The site on this target, a peptidase, poses a problem of mixed chemistry: aromatic and aliphatic side chains lie among charged ones, across helices, strands and loops. A binder must cover the nonpolar surface without stranding polar groups away from water or a partner. The binder here is a 124-residue nanobody.

Target sequence: MKRYQVTELFQLAKKVYPMLNNCNITIKETNEFSCIVEGNNTYTVTYTNDLGLKHDYYFNNICSYLQDKFKFKDGVKMVKEFELIFSFLHEVGHIINMNKVVNESVYYSNFKNAVYTSQKQAFKTYREIPTESLADASAIEIMSKCNAEIYSMFNNMSI

Starting nanobody: QVQLVESGGGLVQPGGSLRLSCAASGFISEIDDMAWFRQAPGKEREGVSWLSNSDGSTTYVDSVKDRFTISRHNANNTVYLQMNMLKPEDTAIYYCAAIQFPRKNRPSGVKIYWGQGTQVTVSS

Modelled complex:
């Protein structure tokens, strides 16, 4: 993803979730996807274009996961670039859903047990953590509502 | 950033022993667990043993219990896996891992730092 595309993705996120206009958000390219709380209503969101570093034990199933959650326009196929788009919007989703979860300790326990068991079970239990699940839902909503705009921005990256 | 370098892999006969080492460097103060994973040909990467940095507790998968020992040498930030009574089914690439679980001020998901892996082959 080019910097201007990330900026446009963020504008689309603000269109779907106007509460983001009330946040002080810095967006940086780094070697990872993350969301960092810097202070009250102040956040840093990071993104990467390095699929090698992102192609980690827990994230290699994102394309398969998205195919069940996201309807593409006719003639558009799931491509690796949508993993980058989803991963960025997922981190924005943490801001959108900040403080919506009261207690997730049981879910973290389940995930910690799964981390050492299998990649598939670790992936499943990770996505079931409420803060992750809510961030996923926000990312999917932005991508679904802004599908045409996203496709237009990234049509030269299609398979 | 956390960097992990494994060493000590090789070819060994059944019943033999190997000691794997994992040297950790970089920003290691926020790492919750140090672990060994392995990946056999055609199989998923699986946990072998892990050590909690908070209380020093150790855990083992049943297939290696009483044969493998995870330990830490704090002075040089090195984690070891002593592997005894090695079997052909222990043949795999062994990966050192450092696991960081989410925190309130960093609500992003789990972060895992991987080493490059070291080959262990148990064969005559």
């Amino acid at each position: 993803m080019k910097r201007y595309q990330v900026t446009e993705l963020f504008q689309l996120a603000k269109k779907v979730y106007p509460m983001l206009n009330n946040c002080n958000i810095t967006i940086k390219e780094t070697n990872e996807f993350s969301c960092i709380v810097e202070g009250n209503n102040t956040y840093t969101v990071t993104y990467t274009n390095d699929l090698g570093l992102k192609h980690d034990y827990y994230f290699n199933n994102i394309c398969s996961y998205l195919q069940d959650k996201f309807k593409f326009k006719d003639g558009v196929k799931m491509v690796k670039e949508f993993e980058l788009i989803f991963s960025f919007l997922h981190e924005v989703g943490h801001i959108i859903n900040m403080n919506k979860v009261v207690n997730e300790s049981v879910y973290y326990s389940n995930f910690k047990n799964a981390v050492y068991t299998s990649q598939k079970q670790a992936f499943k239990t990770y996505r079931e953590i409420p803060t992750e699940s809510l961030a996923d839902a926000s990312a999917i909503e932005i991508m679904s509502k802004c599908n045409a705009e996203i496709y237009s921005m990234f049509n030269n990256m299609s398979i | 950033q956390v960097q992990l370098v494994e060493s000590g892999g090789g070819l060994v006969q059944p019943g033999g022993s190997l000691r794997l080492s994992c040297a950790a460097s970089g920003f290691i103060s926020e790492i919750d667990d140090m672990a060994w994973f392995r990946q056999a040909p055609g199989k998923e990467r699986e946990g072998v043993s892990w050590l909690s940095n908070s209380d020093g507790s150790t855990t083992y998968v049943d297939s290696v219990k009483d044969r493998f020992t995870i330990s830490r040498h704090n002075a040089n930030n090195t984690v070891y896996l002593q592997m005894n009574m090695l079997k052909p089914e222990d043949t795999a690439i062994y990966y050192c891992a450092a696991i960081q679980f989410p925190r309130k001020n960093r609500p992003s998901g789990v972060k895992i730092y991987w080493g490059q892996g070291t080959q262990v082959t148990v064969s005559s």

Numbering runs sequentially along each chain rather than following an antibody scheme. All structures and outcomes are computational predictions for the binding interface, not measurements. Each design is built on the best so far, the incumbent, and its mutations are kept only if it outperforms that incumbent. Mutated residues belong to the nanobody, and their contact partners to the target.

## Design 1

The I99V+K104P+N105Y variant is predicted to bind better than the starting nanobody and becomes the incumbent. All three mutations lie in CDR3. Tyr105 trades a backbone hydrogen bond with Val37 for packing against Val37 and Met98, Val99 keeps the contact with Tyr116, and Pro104 only grazes Tyr108. The pose shifts, bringing the binder's Pro102 against Phe111 and Tyr126. Extra nonpolar burial may explain the gain, but no mutation is isolated.

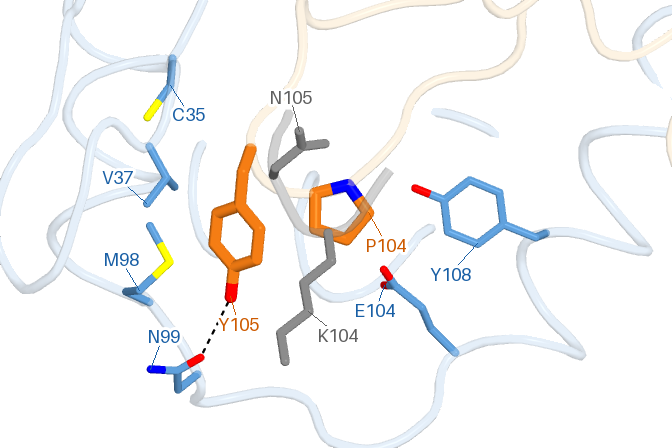
N105Y and K104P near target Val37, Met98 and Tyr108, with old side chains gray, new ones orange and target residues blue. The close-ups each come from a single predicted structure, whose polar contacts are dashed; a bond that most other predictions lack is treated as absent in the text.

## Design 2

With F101M+Y105M+S108K, predicted binding comes out weaker than for the incumbent. No reliable pose emerges. Two CDR3 rings are removed, including Phe101, which lay against Lys112, Val115 and Tyr116, and flexible methionines may replace them poorly.

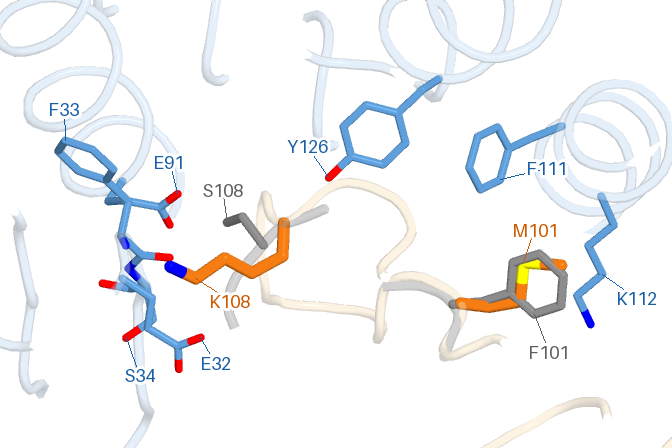
S108K and F101M, overlaid on the earlier pose, near target Glu91, Phe111 and Lys112.

## Design 3

With W50Y+Y105G+K111N in place, modelled binding is far weaker, and the binder cannot be placed confidently. The mutations alter a CDR2 contact with Tyr116, remove the ring lying on Val37 and Met98, and take away the charge paired with Glu32. Their effects cannot be separated.

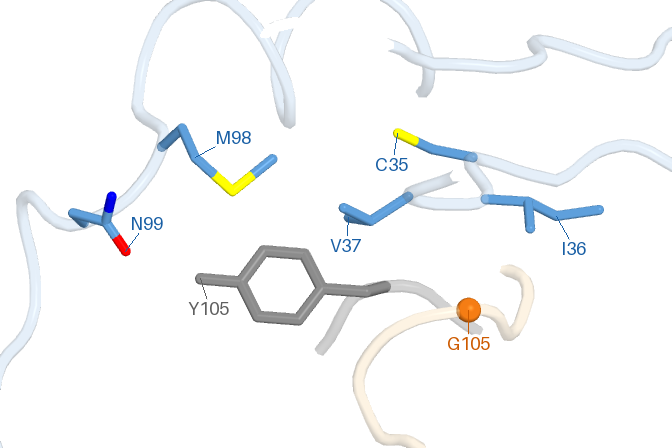
Y105G, overlaid on the earlier pose, near target Val37 and Met98.

## Design 4

F101L+R106Q is predicted to destabilize the complex. The pose becomes uncertain. Arg106 only brushed Cys35, so losing the well-packed Phe101 ring is the likelier cause, though this is an inference.

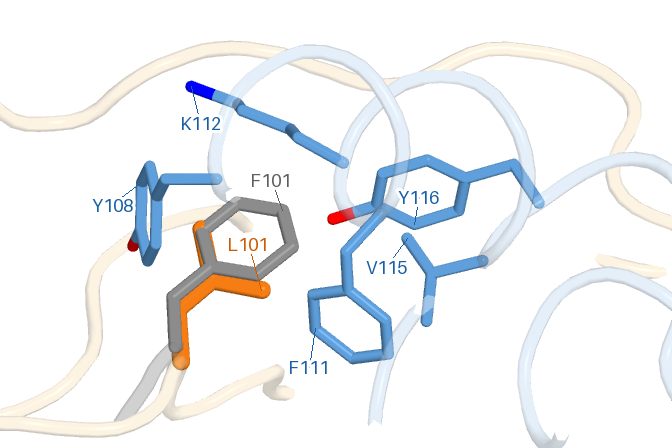
F101L beside target Lys112, Val115 and Tyr116.

## Design 5

In our computational screen, I112F is predicted to weaken binding. In CDR3, Ile112 packed on Tyr57 and made a backbone hydrogen bond with His55, whereas phenylalanine meets Tyr58 and Val115. The larger ring appears to displace the binder, whose Pro102 leaves Phe111 and Tyr126 while its Tyr105 leaves Val37.

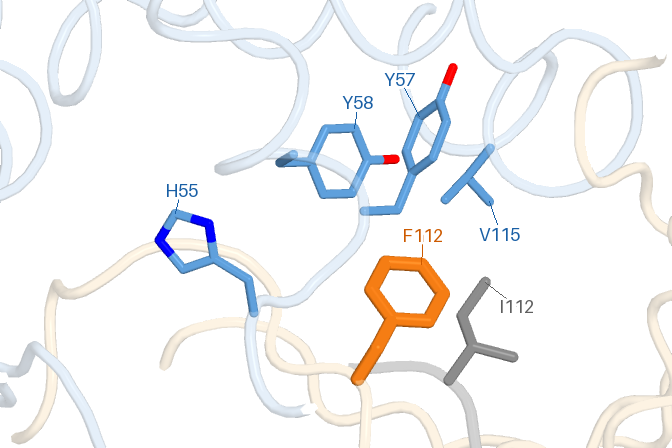
I112F among target His55, Tyr57, Tyr58 and Val115.

## Design 6

The Y105T variant looks like a worse binder than the incumbent in the model. Threonine restores the backbone hydrogen bond with Val37 but gives up the packing on Val37 and Met98. Two further hydrogen bonds from the loop do not compensate, suggesting that this patch favors a large nonpolar surface.

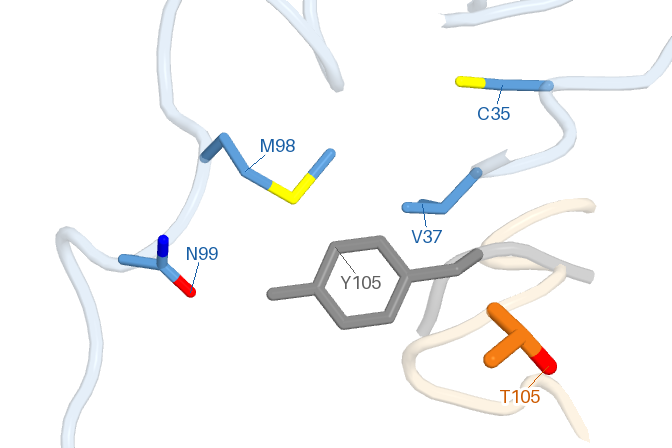
Y105T beside target Val37 and Met98.

## Design 7

With S108R, computed binding comes out about equal to the incumbent's. Ser108 sat loosely near His90, Glu91 and Tyr126, and arginine finds no lasting partner. Little is lost or gained, and the mutation is dropped.

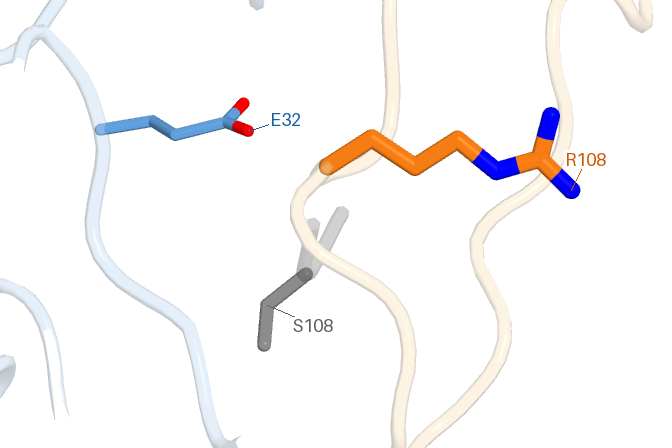
S108R near target Glu32, with the old binder overlaid on the new pose.

## Design 8

With F101V+R103N+S108G in place, predicted binding is weaker. Val101 packs on target Tyr108 instead of Lys112, Val115 and Tyr116, while the other two positions contribute little before or after. The binder's Tyr105 also leaves Val37 and Met98. A new salt bridge from its Asp33 to Lys112 apparently cannot offset the lost packing.

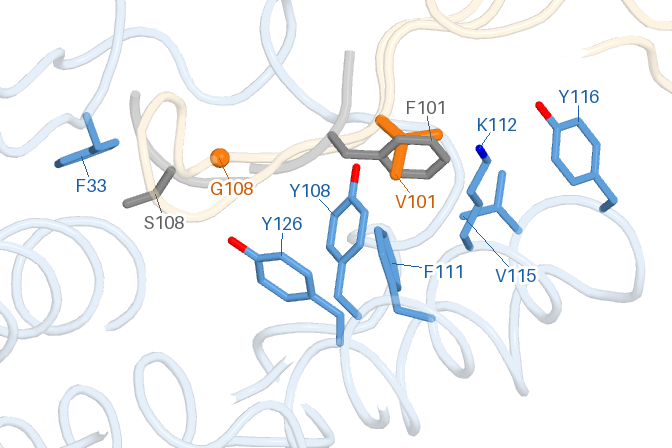
F101V and S108G near target Tyr108, Lys112, Val115 and Tyr126.

## Design 9

G109R+V110Y is predicted to leave the stability of the complex essentially unchanged. In CDR3, Arg109 adds a salt bridge with Glu91 and hydrogen bonds with Tyr58 and Tyr126. Tyr110 keeps Phe111 and exchanges Tyr58 for Tyr126. However, the pose shifts and packing on Tyr57, Met98 and Tyr116 is lost elsewhere, plausibly cancelling the gains.

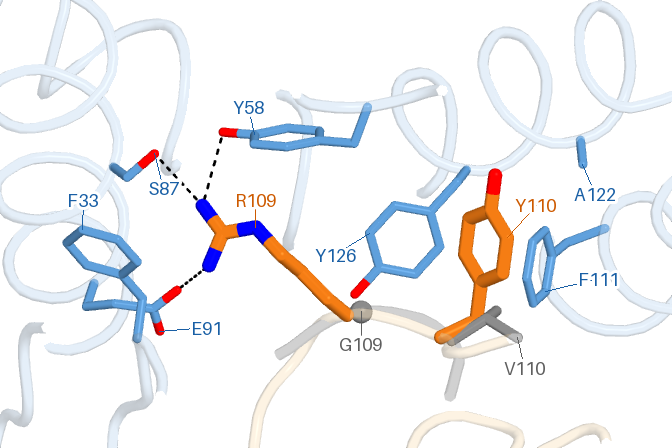
V110Y and G109R among target Tyr58, Glu91, Phe111 and Tyr126.

## Design 10

P107S is predicted to leave binding about the same. Proline packed against Glu32 and Ser34, whereas serine merely skims Phe33. That packing seems dispensable in this pose, but the incumbent stands.

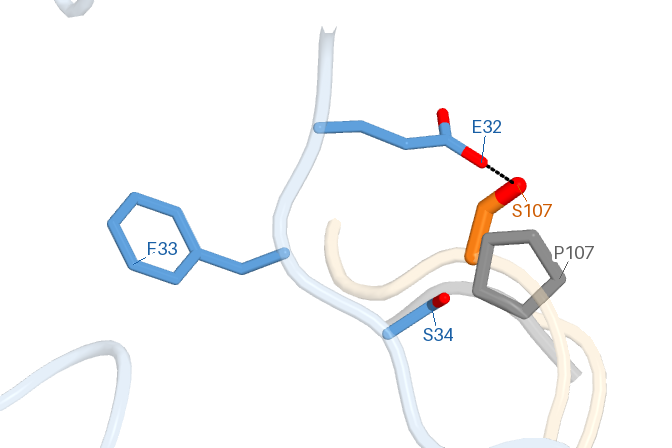
P107S beside target Glu32, Phe33 and Ser34.

## Design 11

The K111V variant is expected to bind worse than the incumbent. Valine cannot reproduce the salt bridge between Lys111 and Glu32, and no dependable pose results. The charge pair may help hold CDR3 in place.

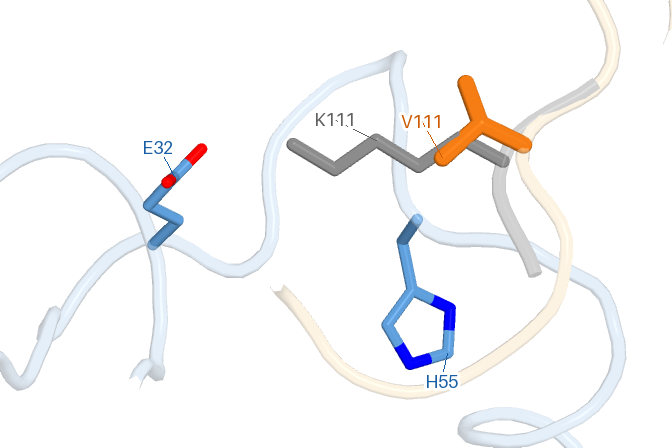
K111V near target Glu32 and His55.

## Design 12

With A35R+Y105D, modelled binding comes out far weaker. The binder has no convincing placement. Arginine brings bulk and charge to a small CDR1 position against Tyr116, and aspartate brings charge to the nonpolar Val37 and Met98 patch. Either could be costly.

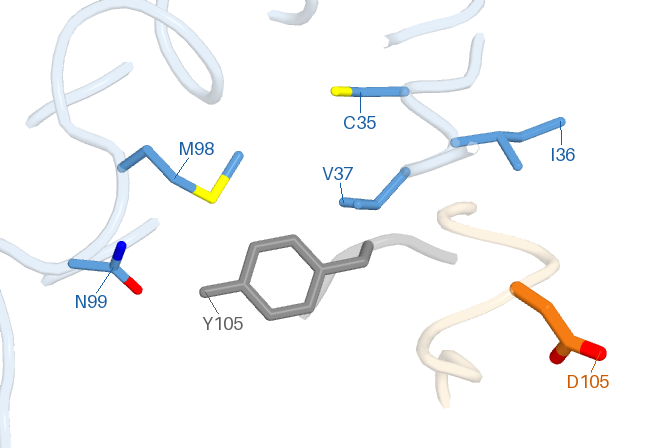
Y105D, overlaid on the earlier pose, near target Val37 and Met98.

## Design 13

With P102R in place, predicted binding is far stronger, and this variant becomes the incumbent. Position 102 abandons Phe111 and Tyr126 for a salt bridge with Glu32. The pose shifts, and the binder's Arg106 now packs on Ser34 and its Pro107 on Tyr58 and His90. Both the charge pair and release from proline's backbone constraint may help CDR3 settle.

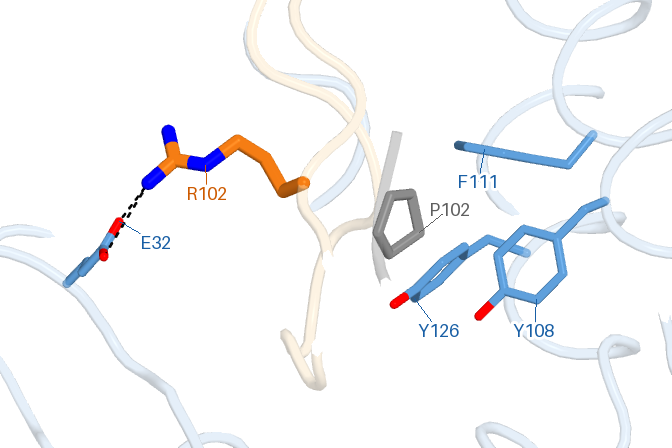
P102R with target Glu32, Phe111 and Tyr126.

## Design 14

W50V+V99F is predicted to destabilize the complex greatly. Both positions still touch Tyr116, and Phe99 adds Val115, so the contacts do not explain the loss. Crowding by the larger residue at 99 is one possibility.

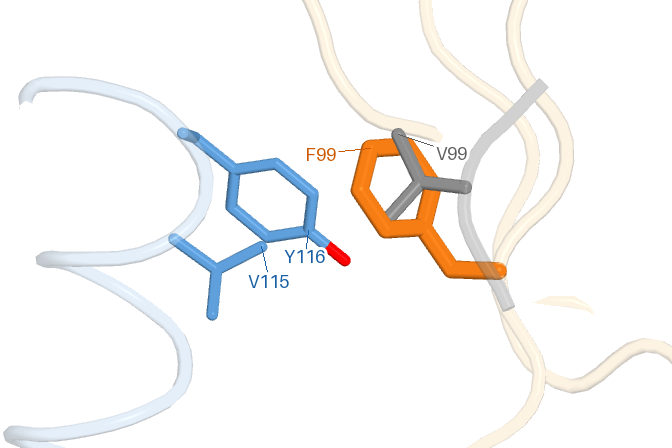
V99F beside target Val115 and Tyr116.

## Design 15

The screen predicts that F101I+P104I+Y105L weakens binding. Ile104 gains packing on Tyr108, Ile129 and Thr131, but Ile101 makes only glancing contacts where phenylalanine lay on Phe111, Lys112 and Val115. Leu105 keeps His94 and a backbone hydrogen bond with Cys35, yet loses Met98. Aliphatic groups seem to be poor substitutes for the rings.

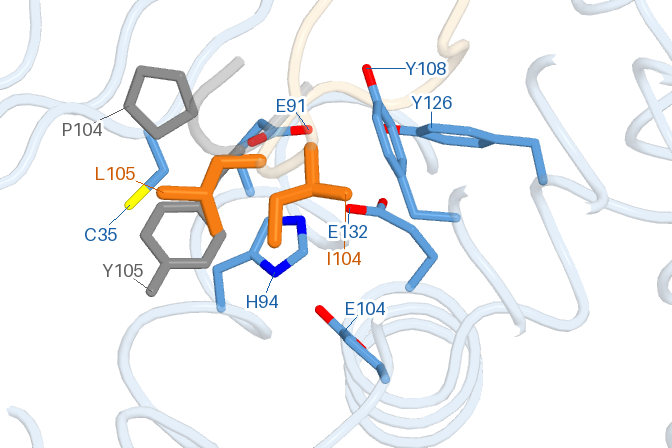
Y105L and P104I near target Cys35, His94 and Tyr108.

## Design 16

The W50A+S108Y variant looks like a better binder in the model and becomes the incumbent. Ala50 still touches Tyr116. Ser108 packed only on Tyr58, whereas the new tyrosine also meets Phe111, Ala122, Phe123 and Tyr126 and hydrogen-bonds to the Phe123 backbone. A ring tipped with a hydroxyl suits such an aromatic pocket, although neither mutation is tested alone.

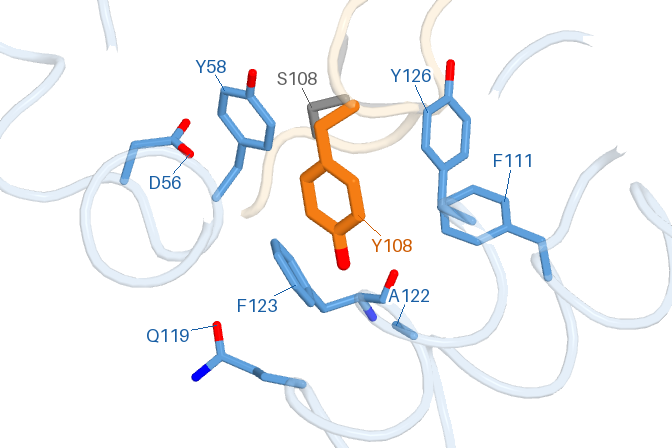
S108Y among target Tyr58, Phe111, Ala122, Phe123 and Tyr126.

## Design 17

With F101H, computed binding comes out far weaker. Histidine retains Lys112 but loses Phe111 and Val115, and the binder's Tyr105 comes away from Val37 and Met98. A smaller, polar ring apparently cannot cover this hydrophobic helix face.

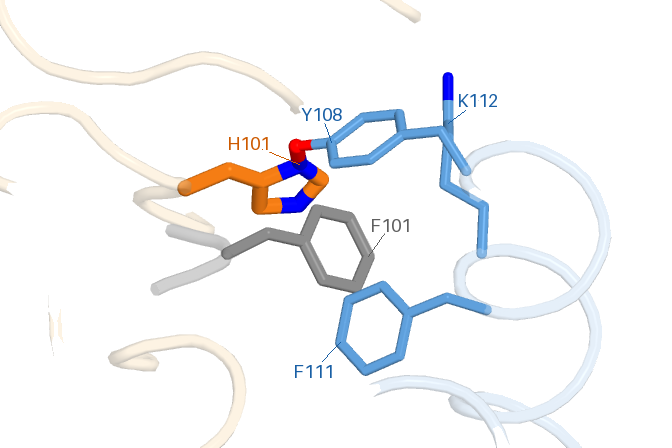
F101H near target Phe111 and Lys112, with the old binder overlaid on the new pose.

## Final design and target preferences

Design 16 is the best overall, carrying W50A+I99V+P102R+K104P+N105Y+S108Y. It has a confidently modelled interface and is predicted to bind far better than the starting nanobody.

Final nanobody: QVQLVESGGGLVQPGGSLRLSCAASGFISEIDDMAWFRQAPGKEREGVSALSNSDGSTTYVDSVKDRFTISRHNANNTVYLQMNMLKPEDTAIYYCAAVQFRRPYRPYGVKIYWGQGTQVTVSS

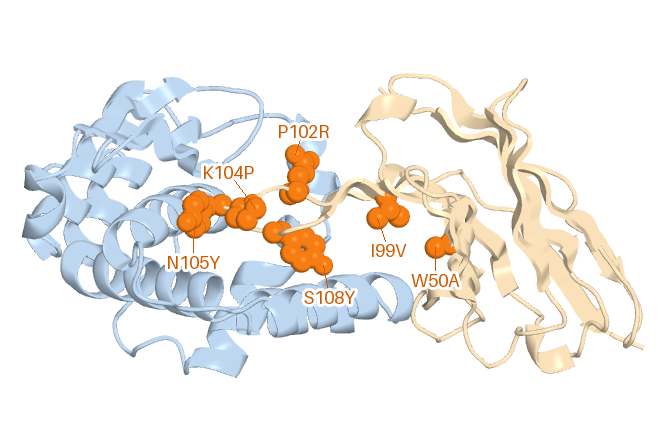
The final complex, with the target pale blue, the binder pale orange and side chains that differ from the start as orange spheres.

The predictions favor three aromatic anchors in CDR3: Phe101 against target Phe111, Lys112 and Val115; Tyr105 against Val37, His94 and Met98; and the binder's Tyr108 in the pocket around Tyr58, Phe123 and Tyr126. Every design that replaces Phe101 or Tyr105 fares worse, though only F101H and Y105T are tested alone.

They also favor positive charge near target Glu32, supplied in the final pose by the binder's Arg102 and Arg106, and in an earlier one by Lys111. Target Tyr116 is cradled by the binder's Asp33, Ala35, Phe37, Ala50 and Val99 and hydrogen-bonds to its Gly47 backbone. Small side chains appear to suit positions 35 and 99, and alanine is accommodated at 50.

The models argue against small or polar replacements for the anchors, against removing Lys111, and against a bulky ring at binder position 112. Added contacts offer little when they displace packing already in place.